User: The target is 50S ribosomal protein L30e from Candidatus Sysuiplasma superficiale.

Target sequence: MSMDIEGAIKLAVADGKVVMGERSVERCLQKKKAKAVVYASNAPAAAHYSRLRSVRTYRYSGGSVELGAACGKPFSVSVVAITDDSSAQLLGE

Starting nanobody, numbered sequentially along the chain: QVKLQESGGGLVQPGGSLRLSCASSVPISSLLYMGWYRQAPGKQRELVAGILNSGSTSYADSVKGRFTISRDDAKNTVFLQMNSLTTEDTAVYYCNAYEEIRGPLVKYWGQGTQVTVSS

Computed backbone of the complex, before any changes:
């Protein structure tokens, strides 16, 4: 995983292009609004996200505490969805 | 305070090229992100291209393959090379940047540079 992921997430959060948490991400996927999914290395559902084929997924190098911090939250976040193409492109290939 | 200064706009014929520059008052290596937005009369400002300090880039669909964003850290400048211009590209082009100072991102905007594509 490249350091681009953390910076891309921080920018996407600042631009209001992120939904956070398993329920919100699942809803976003069901509505086909997710352009990318980023999951924490210790996410309980990491195996599920790693096998998704409907959207590109990225394993964050840090755990849920670190992903929460990248989202500007004082709590753990195990998974996020990026909701626009431009923000998702910054995650890299 | 980060100051951004755009230059390179002007009048160009369809099919022509322009190169926009955005000079930063601080080292661009200290900025998380720099990007180009544009606003045509009566329209909302839209993203054109962006680049992270890591080098990762993004482009709006309408400019992919025609526009290239790049950076030159030594010149503290981000560039937008615009090729194969059409009248649909006519707009004021704004540079922006995000700076991370031990906390939330702070966004800065330039004053804009006019690009006019007309025969």
């Amino acid at each position: 995983m490249s350091m681009d992921i953390e910076g891309a997430i921080k920018l996407a959060v600042a631009d209001g292009k992120v939904v956070m948490g398993e329920r919100s991400v699942e809803r976003c996927l069901q509505k086909k609004k997710a352009k990318a999914v980023v999951y924490a290395s210790n996410a309980p559902a990491a195996a599920h996200y790693s096998r998704l084929r409907s959207v590109r997924t990225y394993r964050y190098s840090g755990g849920s505490v670190e992903l929460g911090a990248a989202c500007g939250k004082p709590f753990s976040v195990s998974v996020v969805a990026i909701t626009d193409d431009s923000s998702a492109q910054l995650l890299g290939e | 305070q980060v100051k951004l200064q755009e230059s390179g706009g002007g009048l160009v014929q369809p099919g022509g090229s322009l190169r926009l520059s955005c000079a930063s008052s601080v080292p661009i290596s200290s900025l998380l992100y720099m990007g180009w937005y544009r606003q045509a009369p009566g329209k909302q400002r839209e993203l054109v291209a962006g680049i992270l300090n890591s080098g990762s880039t993004s482009y709006a669909d309408s400019v992919k393959g025609r526009f290239t964003i790049s950076r030159d850290d030594a010149k503290n400048t981000v560039f937008l090379q615009m090729n194969s211009l059409t009248t649909e590209d006519t707009a004021v082009y704004y540079c922006n940047a995000y700076e991370e100072i031990r906390g939330p991102l702070v966004k800065y905007w330039g004053q804009g540079t006019q690009v006019t594509v007309s025969s």

All structures and binding outcomes here are computed predictions, not measurements.

In the first trial, what does Y98H in CDR3 do to the strength of the complex?

Model: It weakens it, in the prediction. The binder's Tyr98 rests on the target's Leu11 and Ala14 and hydrogen-bonds to Asp15. The shorter histidine keeps only Leu11, and a new salt bridge from the binder's Lys107 to Asp15 apparently cannot compensate. The starting design remains the parent.

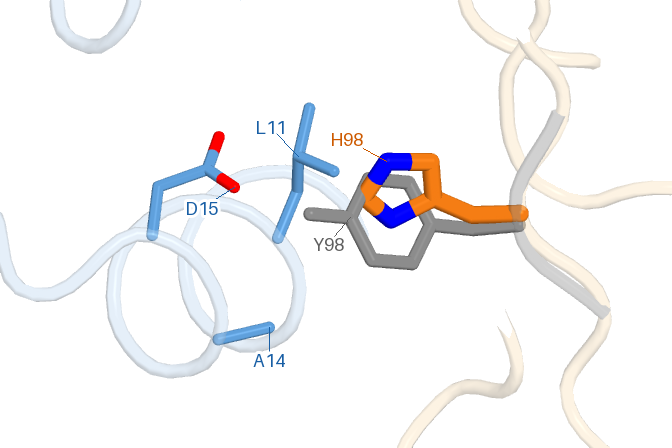
Y98H, with the old side chain in gray, the new one in orange and the target's Leu11, Ala14 and Asp15 in blue. Only one of the repeated predictions is pictured each time, with dashes for its possible hydrogen bonds; the discussion ignores those that don't recur across predictions.

User: How would you sum up the effect of S54E, in CDR2, on binding?

Model: A large predicted decline. The binder's Ser54 only grazes the target's Asp4, and with glutamate the complex has no reliable placement. Repulsion between the two acids is a plausible cause. The change is dropped.

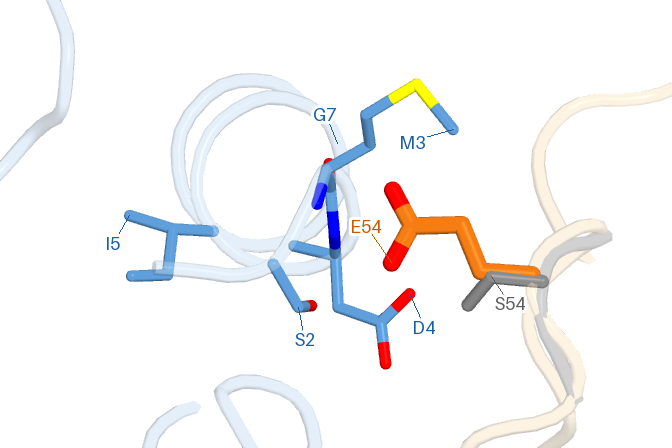
S54E laid onto the parent's pose, near the target's Met3, Asp4 and Ile5.

User: Does S54P bring stronger binding than the parent's?

Model: No, predicted binding is about the same. Proline settles against the target's Asp4, and the binder's Ser56 gains a hydrogen bond to the backbone of the target's Leu90. These additions bring no clear benefit, so serine stays.

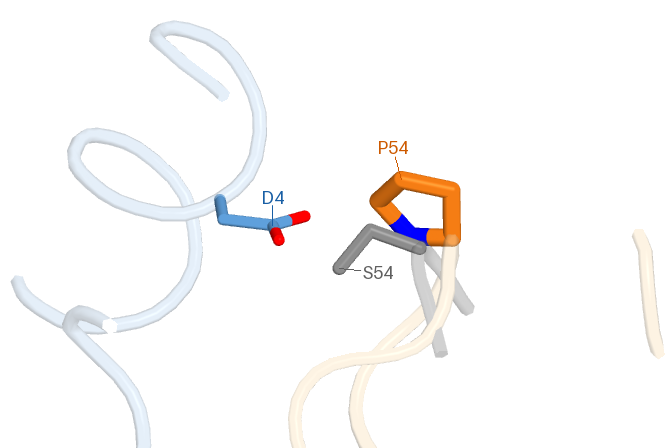
S54P beside the target's Asp4.

User: What does S58V, in CDR2, do to the complex?

Model: It is predicted to weaken it. The binder's Ser58 lies against the target's Ser86, Gln89 and Leu90. Valine loses Ser86, and the binder's Ser56 slips off Leu90. This partly polar spot may suit a hydroxyl better than pure hydrocarbon, and the change is set aside.

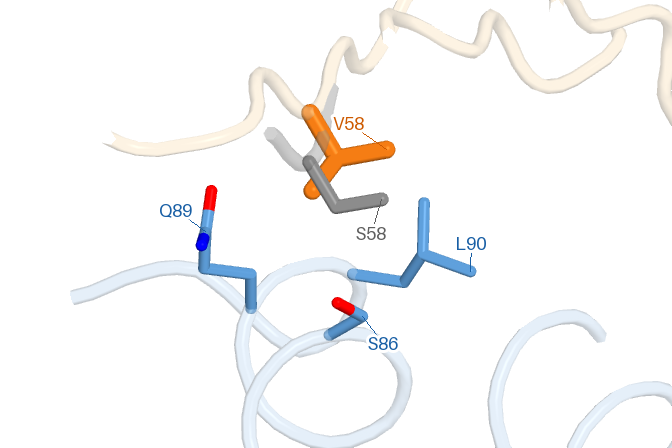
S58V with the target's Ser86, Gln89 and Leu90.

User: What is the consequence of S58T?

Model: Improvement, as modelled. Threonine keeps serine's contacts with the target's Gln89 and Leu90 and adds hydrogen bonds to Gln89 and the backbone of Ser86. It has nearly valine's shape, which suggests that the hydroxyl matters, with the branch perhaps holding it in position. S58T joins the parent.

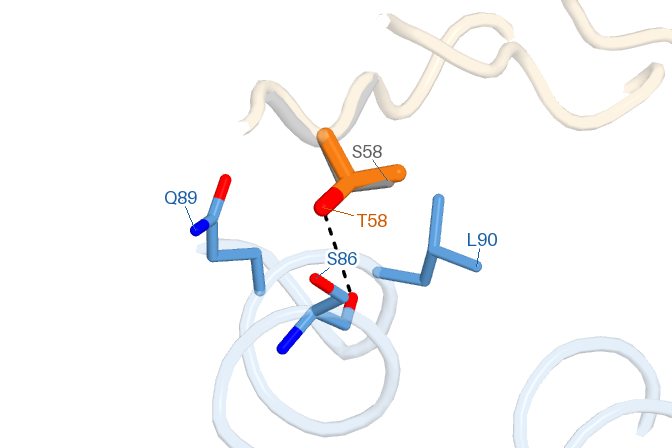
S58T with the target's Ser86, Gln89 and Leu90.

User: Does E100W, in CDR3, give stronger binding?

Model: No, predicted binding is much weaker. The binder's Glu100 lies along the target's Lys10 and forms a salt bridge with it. Tryptophan touches the target's Glu6 and Lys10 but cannot pair charges. The binder also shifts, and its Leu52 leaves the target's Gly7. The lost bridge and added bulk probably both contribute, so glutamate stays.

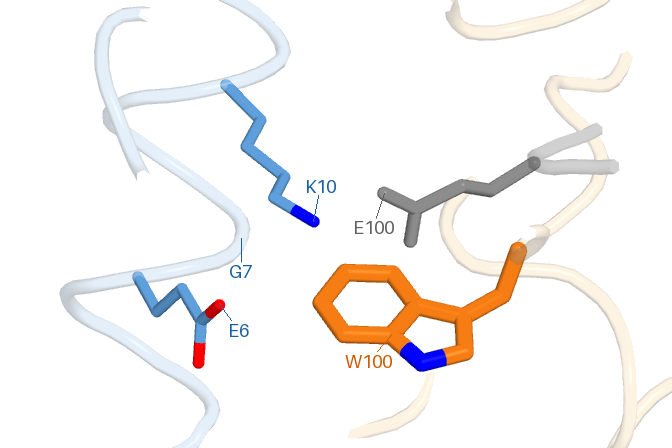
E100W near the target's Glu6, Gly7 and Lys10.

User: How does S56N, in CDR2, affect the strength of the complex?

Model: It strengthens the modelled complex. The binder's Ser56 simply leans on the target's Leu90. Asparagine keeps that contact and hydrogen-bonds to the Leu90 backbone, probably because its amide reaches farther than a hydroxyl. The change is carried forward.

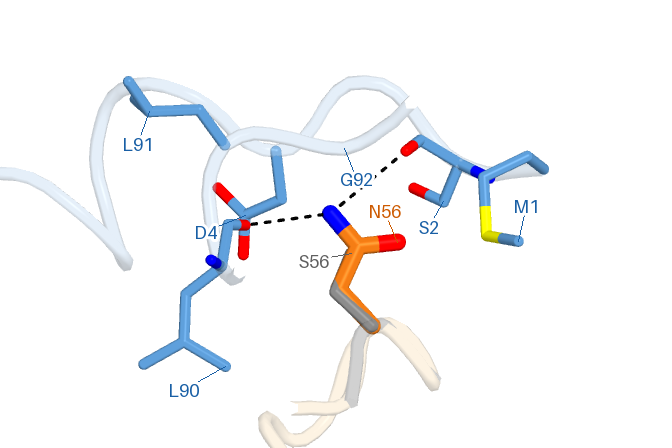
S56N among the target's Asp4, Leu90, Leu91 and Gly92.

User: What is the verdict on T57L, also in CDR2?

Model: No notable difference in predicted binding. Threonine and leucine both just brush the target's Gln89 and Leu90, so the extra hydrocarbon seems to find little to cover. The binder's Leu47 picks up a contact with the target's Ser86, to no evident advantage. The parent keeps Thr57.

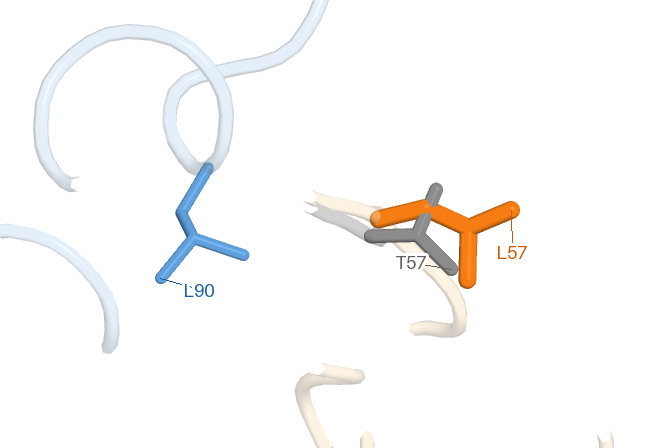
T57L near the target's Leu90.

User: Does S54H bind more strongly than the parent?

Model: Yes, stronger binding is predicted. In this parent, Ser54 already rests on the target's Asp4. Histidine contacts both Met3 and Asp4 and hydrogen-bonds to Asp4 through its own backbone. The binder's Leu52 and Asn56 also meet Asp4, the latter adding another backbone hydrogen bond. The ring offers more surface than serine or proline without glutamate's negative charge, which may help seat the loop. S54H is kept.

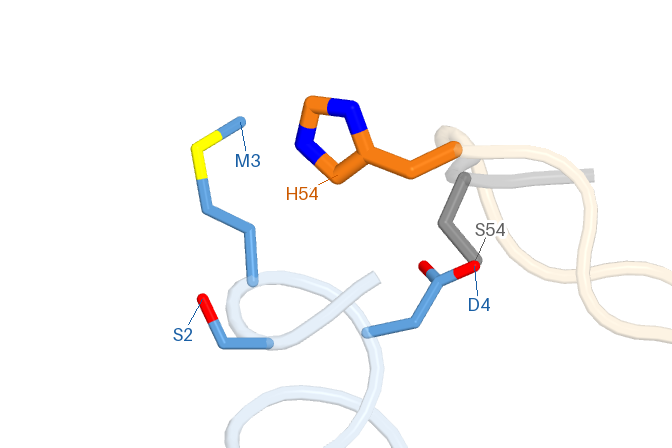
S54H with the target's Ser2, Met3 and Asp4.

User: What does Y98R do to the strength of the complex?

Model: It strengthens it, according to the prediction. Arginine preserves tyrosine's contact with the target's Leu11 and turns the hydrogen bond to Asp15 into a salt bridge. Since histidine misses Asp15, this position appears to reward a side chain long enough to reach the acid, especially a positive one. Y98R enters the parent.

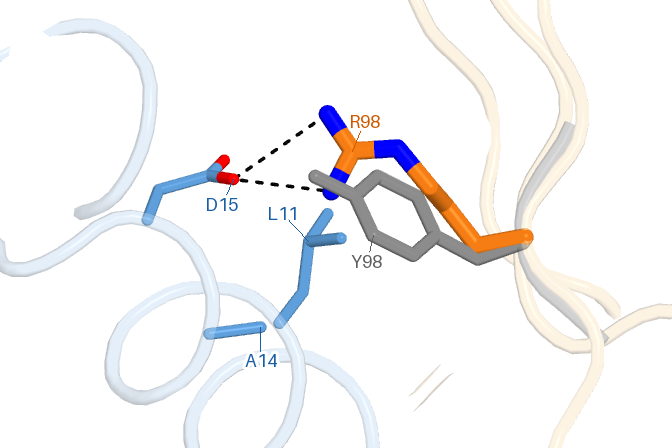
Y98R with the target's Leu11, Ala14 and Asp15.

User: Briefly, what follows from G55L in CDR2?

Model: A steep decline in predicted binding. The backbone of the binder's Gly55 hydrogen-bonds to the target's Asp4, whereas leucine hardly reaches that residue. The binder's His54 and Asn56 lose their backbone bonds to Asp4 too, and only Asn53 gains a hydrogen bond in exchange. The loop probably needs glycine's small size or backbone freedom, so Gly55 stays.

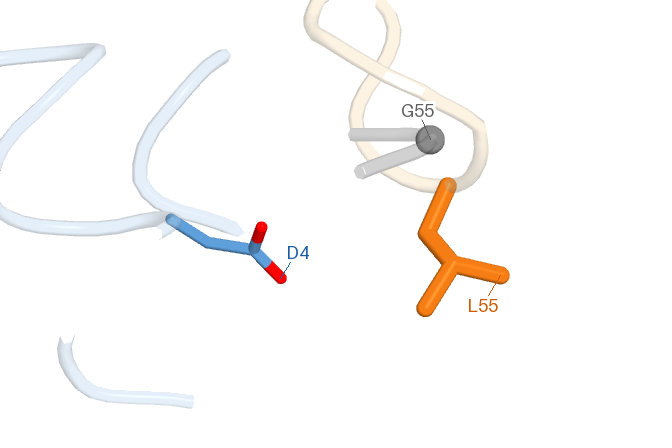
G55L beside the target's Asp4.

User: Does L52Y, in CDR2, lead to stronger binding?

Model: No, computed binding weakens sharply. The binder's Leu52 fits against the target's Asp4, Gly7, Ala8 and Leu90. Tyrosine gains Leu11 but loses Asp4 and Ala8, and the binder moves, breaking the backbone bonds from its His54 and Gly55 to Asp4. The ring seems too bulky for this close approach, and the change is rejected.

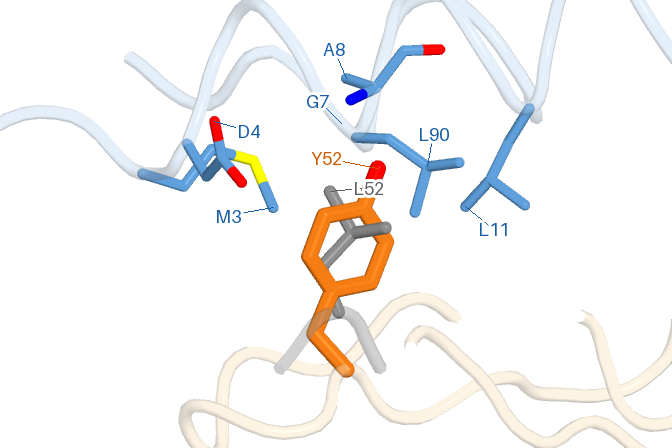
L52Y among the target's Asp4, Gly7, Ala8, Leu11 and Leu90.

User: What does Y33R, in CDR1, do to the complex?

Model: It weakens it greatly in the prediction. The binder's Tyr33 covers the target's Leu11 and Leu90, and with arginine no convincing binding arrangement emerges. Putting a charge where an aromatic ring meets two leucines is likely costly. The parent keeps tyrosine.

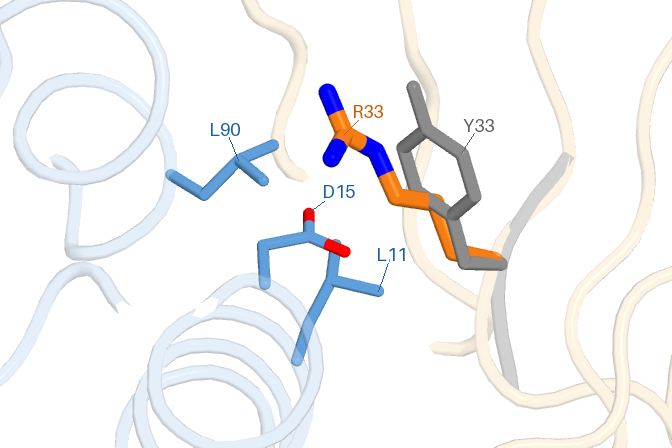
Y33R laid onto the parent's pose, with the target's Leu11, Asp15 and Leu90.

User: How would you describe the consequence of L52R?

Model: A large decline, as computed. Arginine forms a salt bridge with the target's Asp4, hydrogen-bonds to its backbone and touches Gly7, Leu11 and Leu90. However, leucine's contact with Ala8 disappears, as do the backbone bonds from the binder's His54, Gly55 and Asn56 to Asp4. The new charge pair seems to displace a more valuable network, so it is not kept.

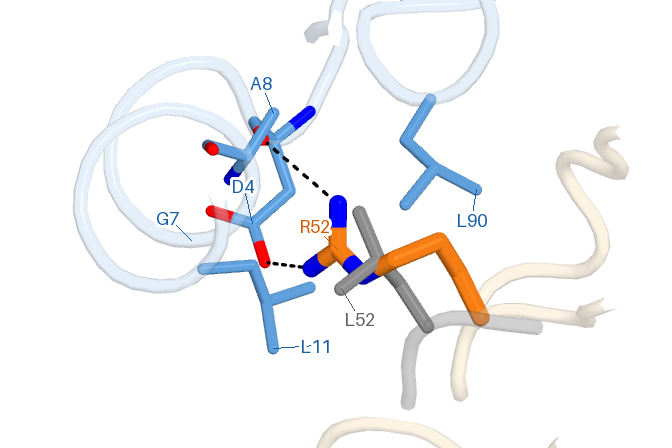
L52R among the target's Asp4, Gly7, Ala8, Leu11 and Leu90.

User: Does L52P bring stronger binding?

Model: No, predicted binding is far weaker, and there is no trustworthy pose from which to read contacts. Proline may be too short to span the target's Asp4, Gly7, Ala8 and Leu90 as leucine does, or it may distort the loop. Leu52 stays.

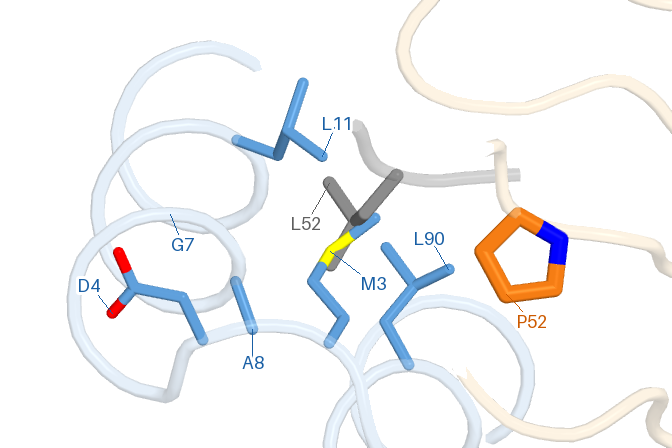
L52P near the target's Asp4, Gly7, Ala8 and Leu90.

User: What does Y59H, in CDR2, do to binding strength?

Model: Nothing notable is predicted. The binder's residue 59 hydrogen-bonds to the target's Gln89 through its backbone, which either residue can supply. That probably explains the indifference, and the parent is unchanged.

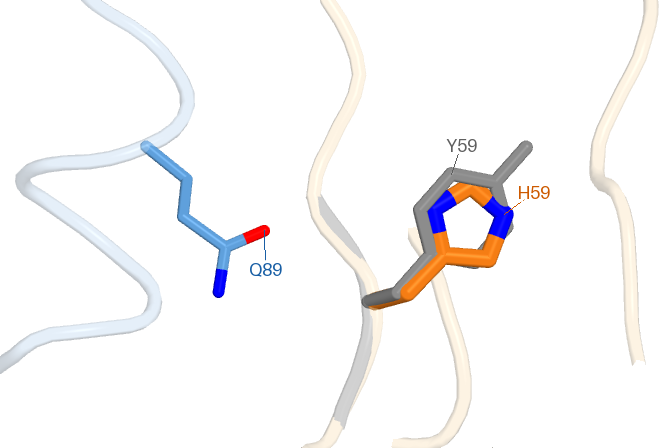
Y59H beside the target's Gln89.

User: What comes of L52W?

Model: Decline, in the prediction. Tryptophan keeps all of leucine's partners and adds the target's Leu11, while the binder's Leu47 gains contacts with the target's Ser86 and Leu90. Yet the binder is displaced, and its His54, Gly55 and Asn56 lose their backbone bonds to Asp4. The retained and added packing may explain why the loss is milder than with tyrosine or arginine. The change is discarded.

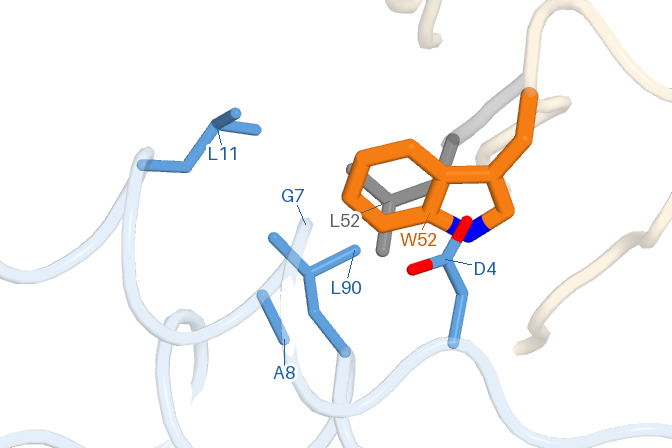
L52W among the target's Asp4, Gly7, Ala8, Leu11 and Leu90.

User: Does G50E, in CDR2, improve on the parent's binding?

Model: No, modelled binding falls a long way. The binder's Gly50 only skims the target's Leu90, and the glutamate variant cannot be placed with confidence. There is probably little room for a long, charged side chain beside that leucine. Glycine stays.

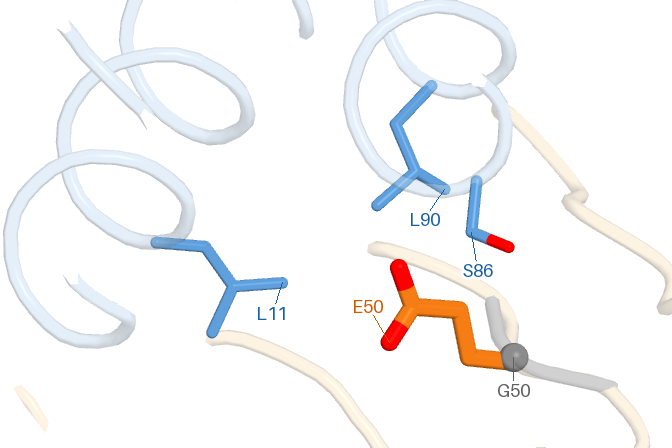
G50E laid onto the parent's pose, with the target's Leu11, Ser86 and Leu90.

User: Which design comes out best overall?

Model: The one carrying S54H, S56N, S58T and Y98R. It is predicted to bind far better than the starting design, with a confidently modelled interface.

Final sequence: QVKLQESGGGLVQPGGSLRLSCASSVPISSLLYMGWYRQAPGKQRELVAGILNHGNTTYADSVKGRFTISRDDAKNTVFLQMNSLTTEDTAVYYCNAREEIRGPLVKYWGQGTQVTVSS

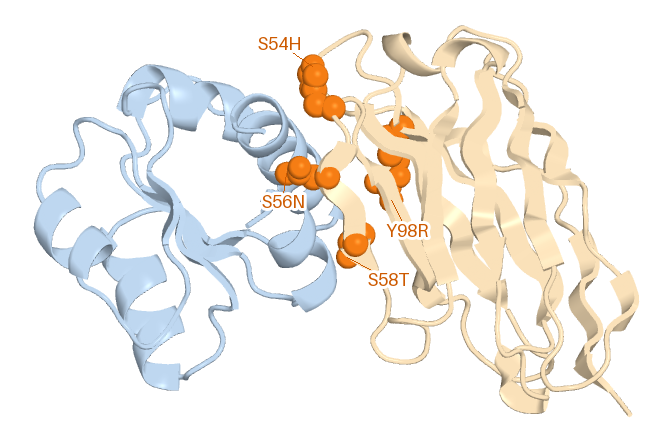
The whole final complex, with the target in pale blue, the binder in pale orange and the side chains that differ from the start as orange spheres.

User: What does this target want from a binder?

Model: The predictions favor nonpolar cover for the target's Gly7, Ala8, Leu11, Ala14 and Leu90, supplied by the binder's aromatic Tyr33 and aliphatic Leu52 and Leu105, though Leu105 is untested.

Around that patch, they favor well-placed polar groups. The binder's His54, Gly55 and Asn56 hold the target's Asp4 through their backbones. Asn56 also bonds to the target's backbone at Leu90 and Leu91, while a small hydroxyl-bearing residue at 58, preferably threonine, engages Ser86 and Gln89. In CDR3, Arg98 and Glu100 match the opposite charges of the target's Asp15 and Lys10.

The binder's positions 57 and 59 tolerate the swaps tried. The predictions disfavor an acid at 50 or 54, arginine at 33, leucine at 55, valine at 58, histidine at 98, tryptophan at 100 and every replacement tried for Leu52. Above all, they warn against gaining contacts at the expense of the backbone bonds to the target's Asp4.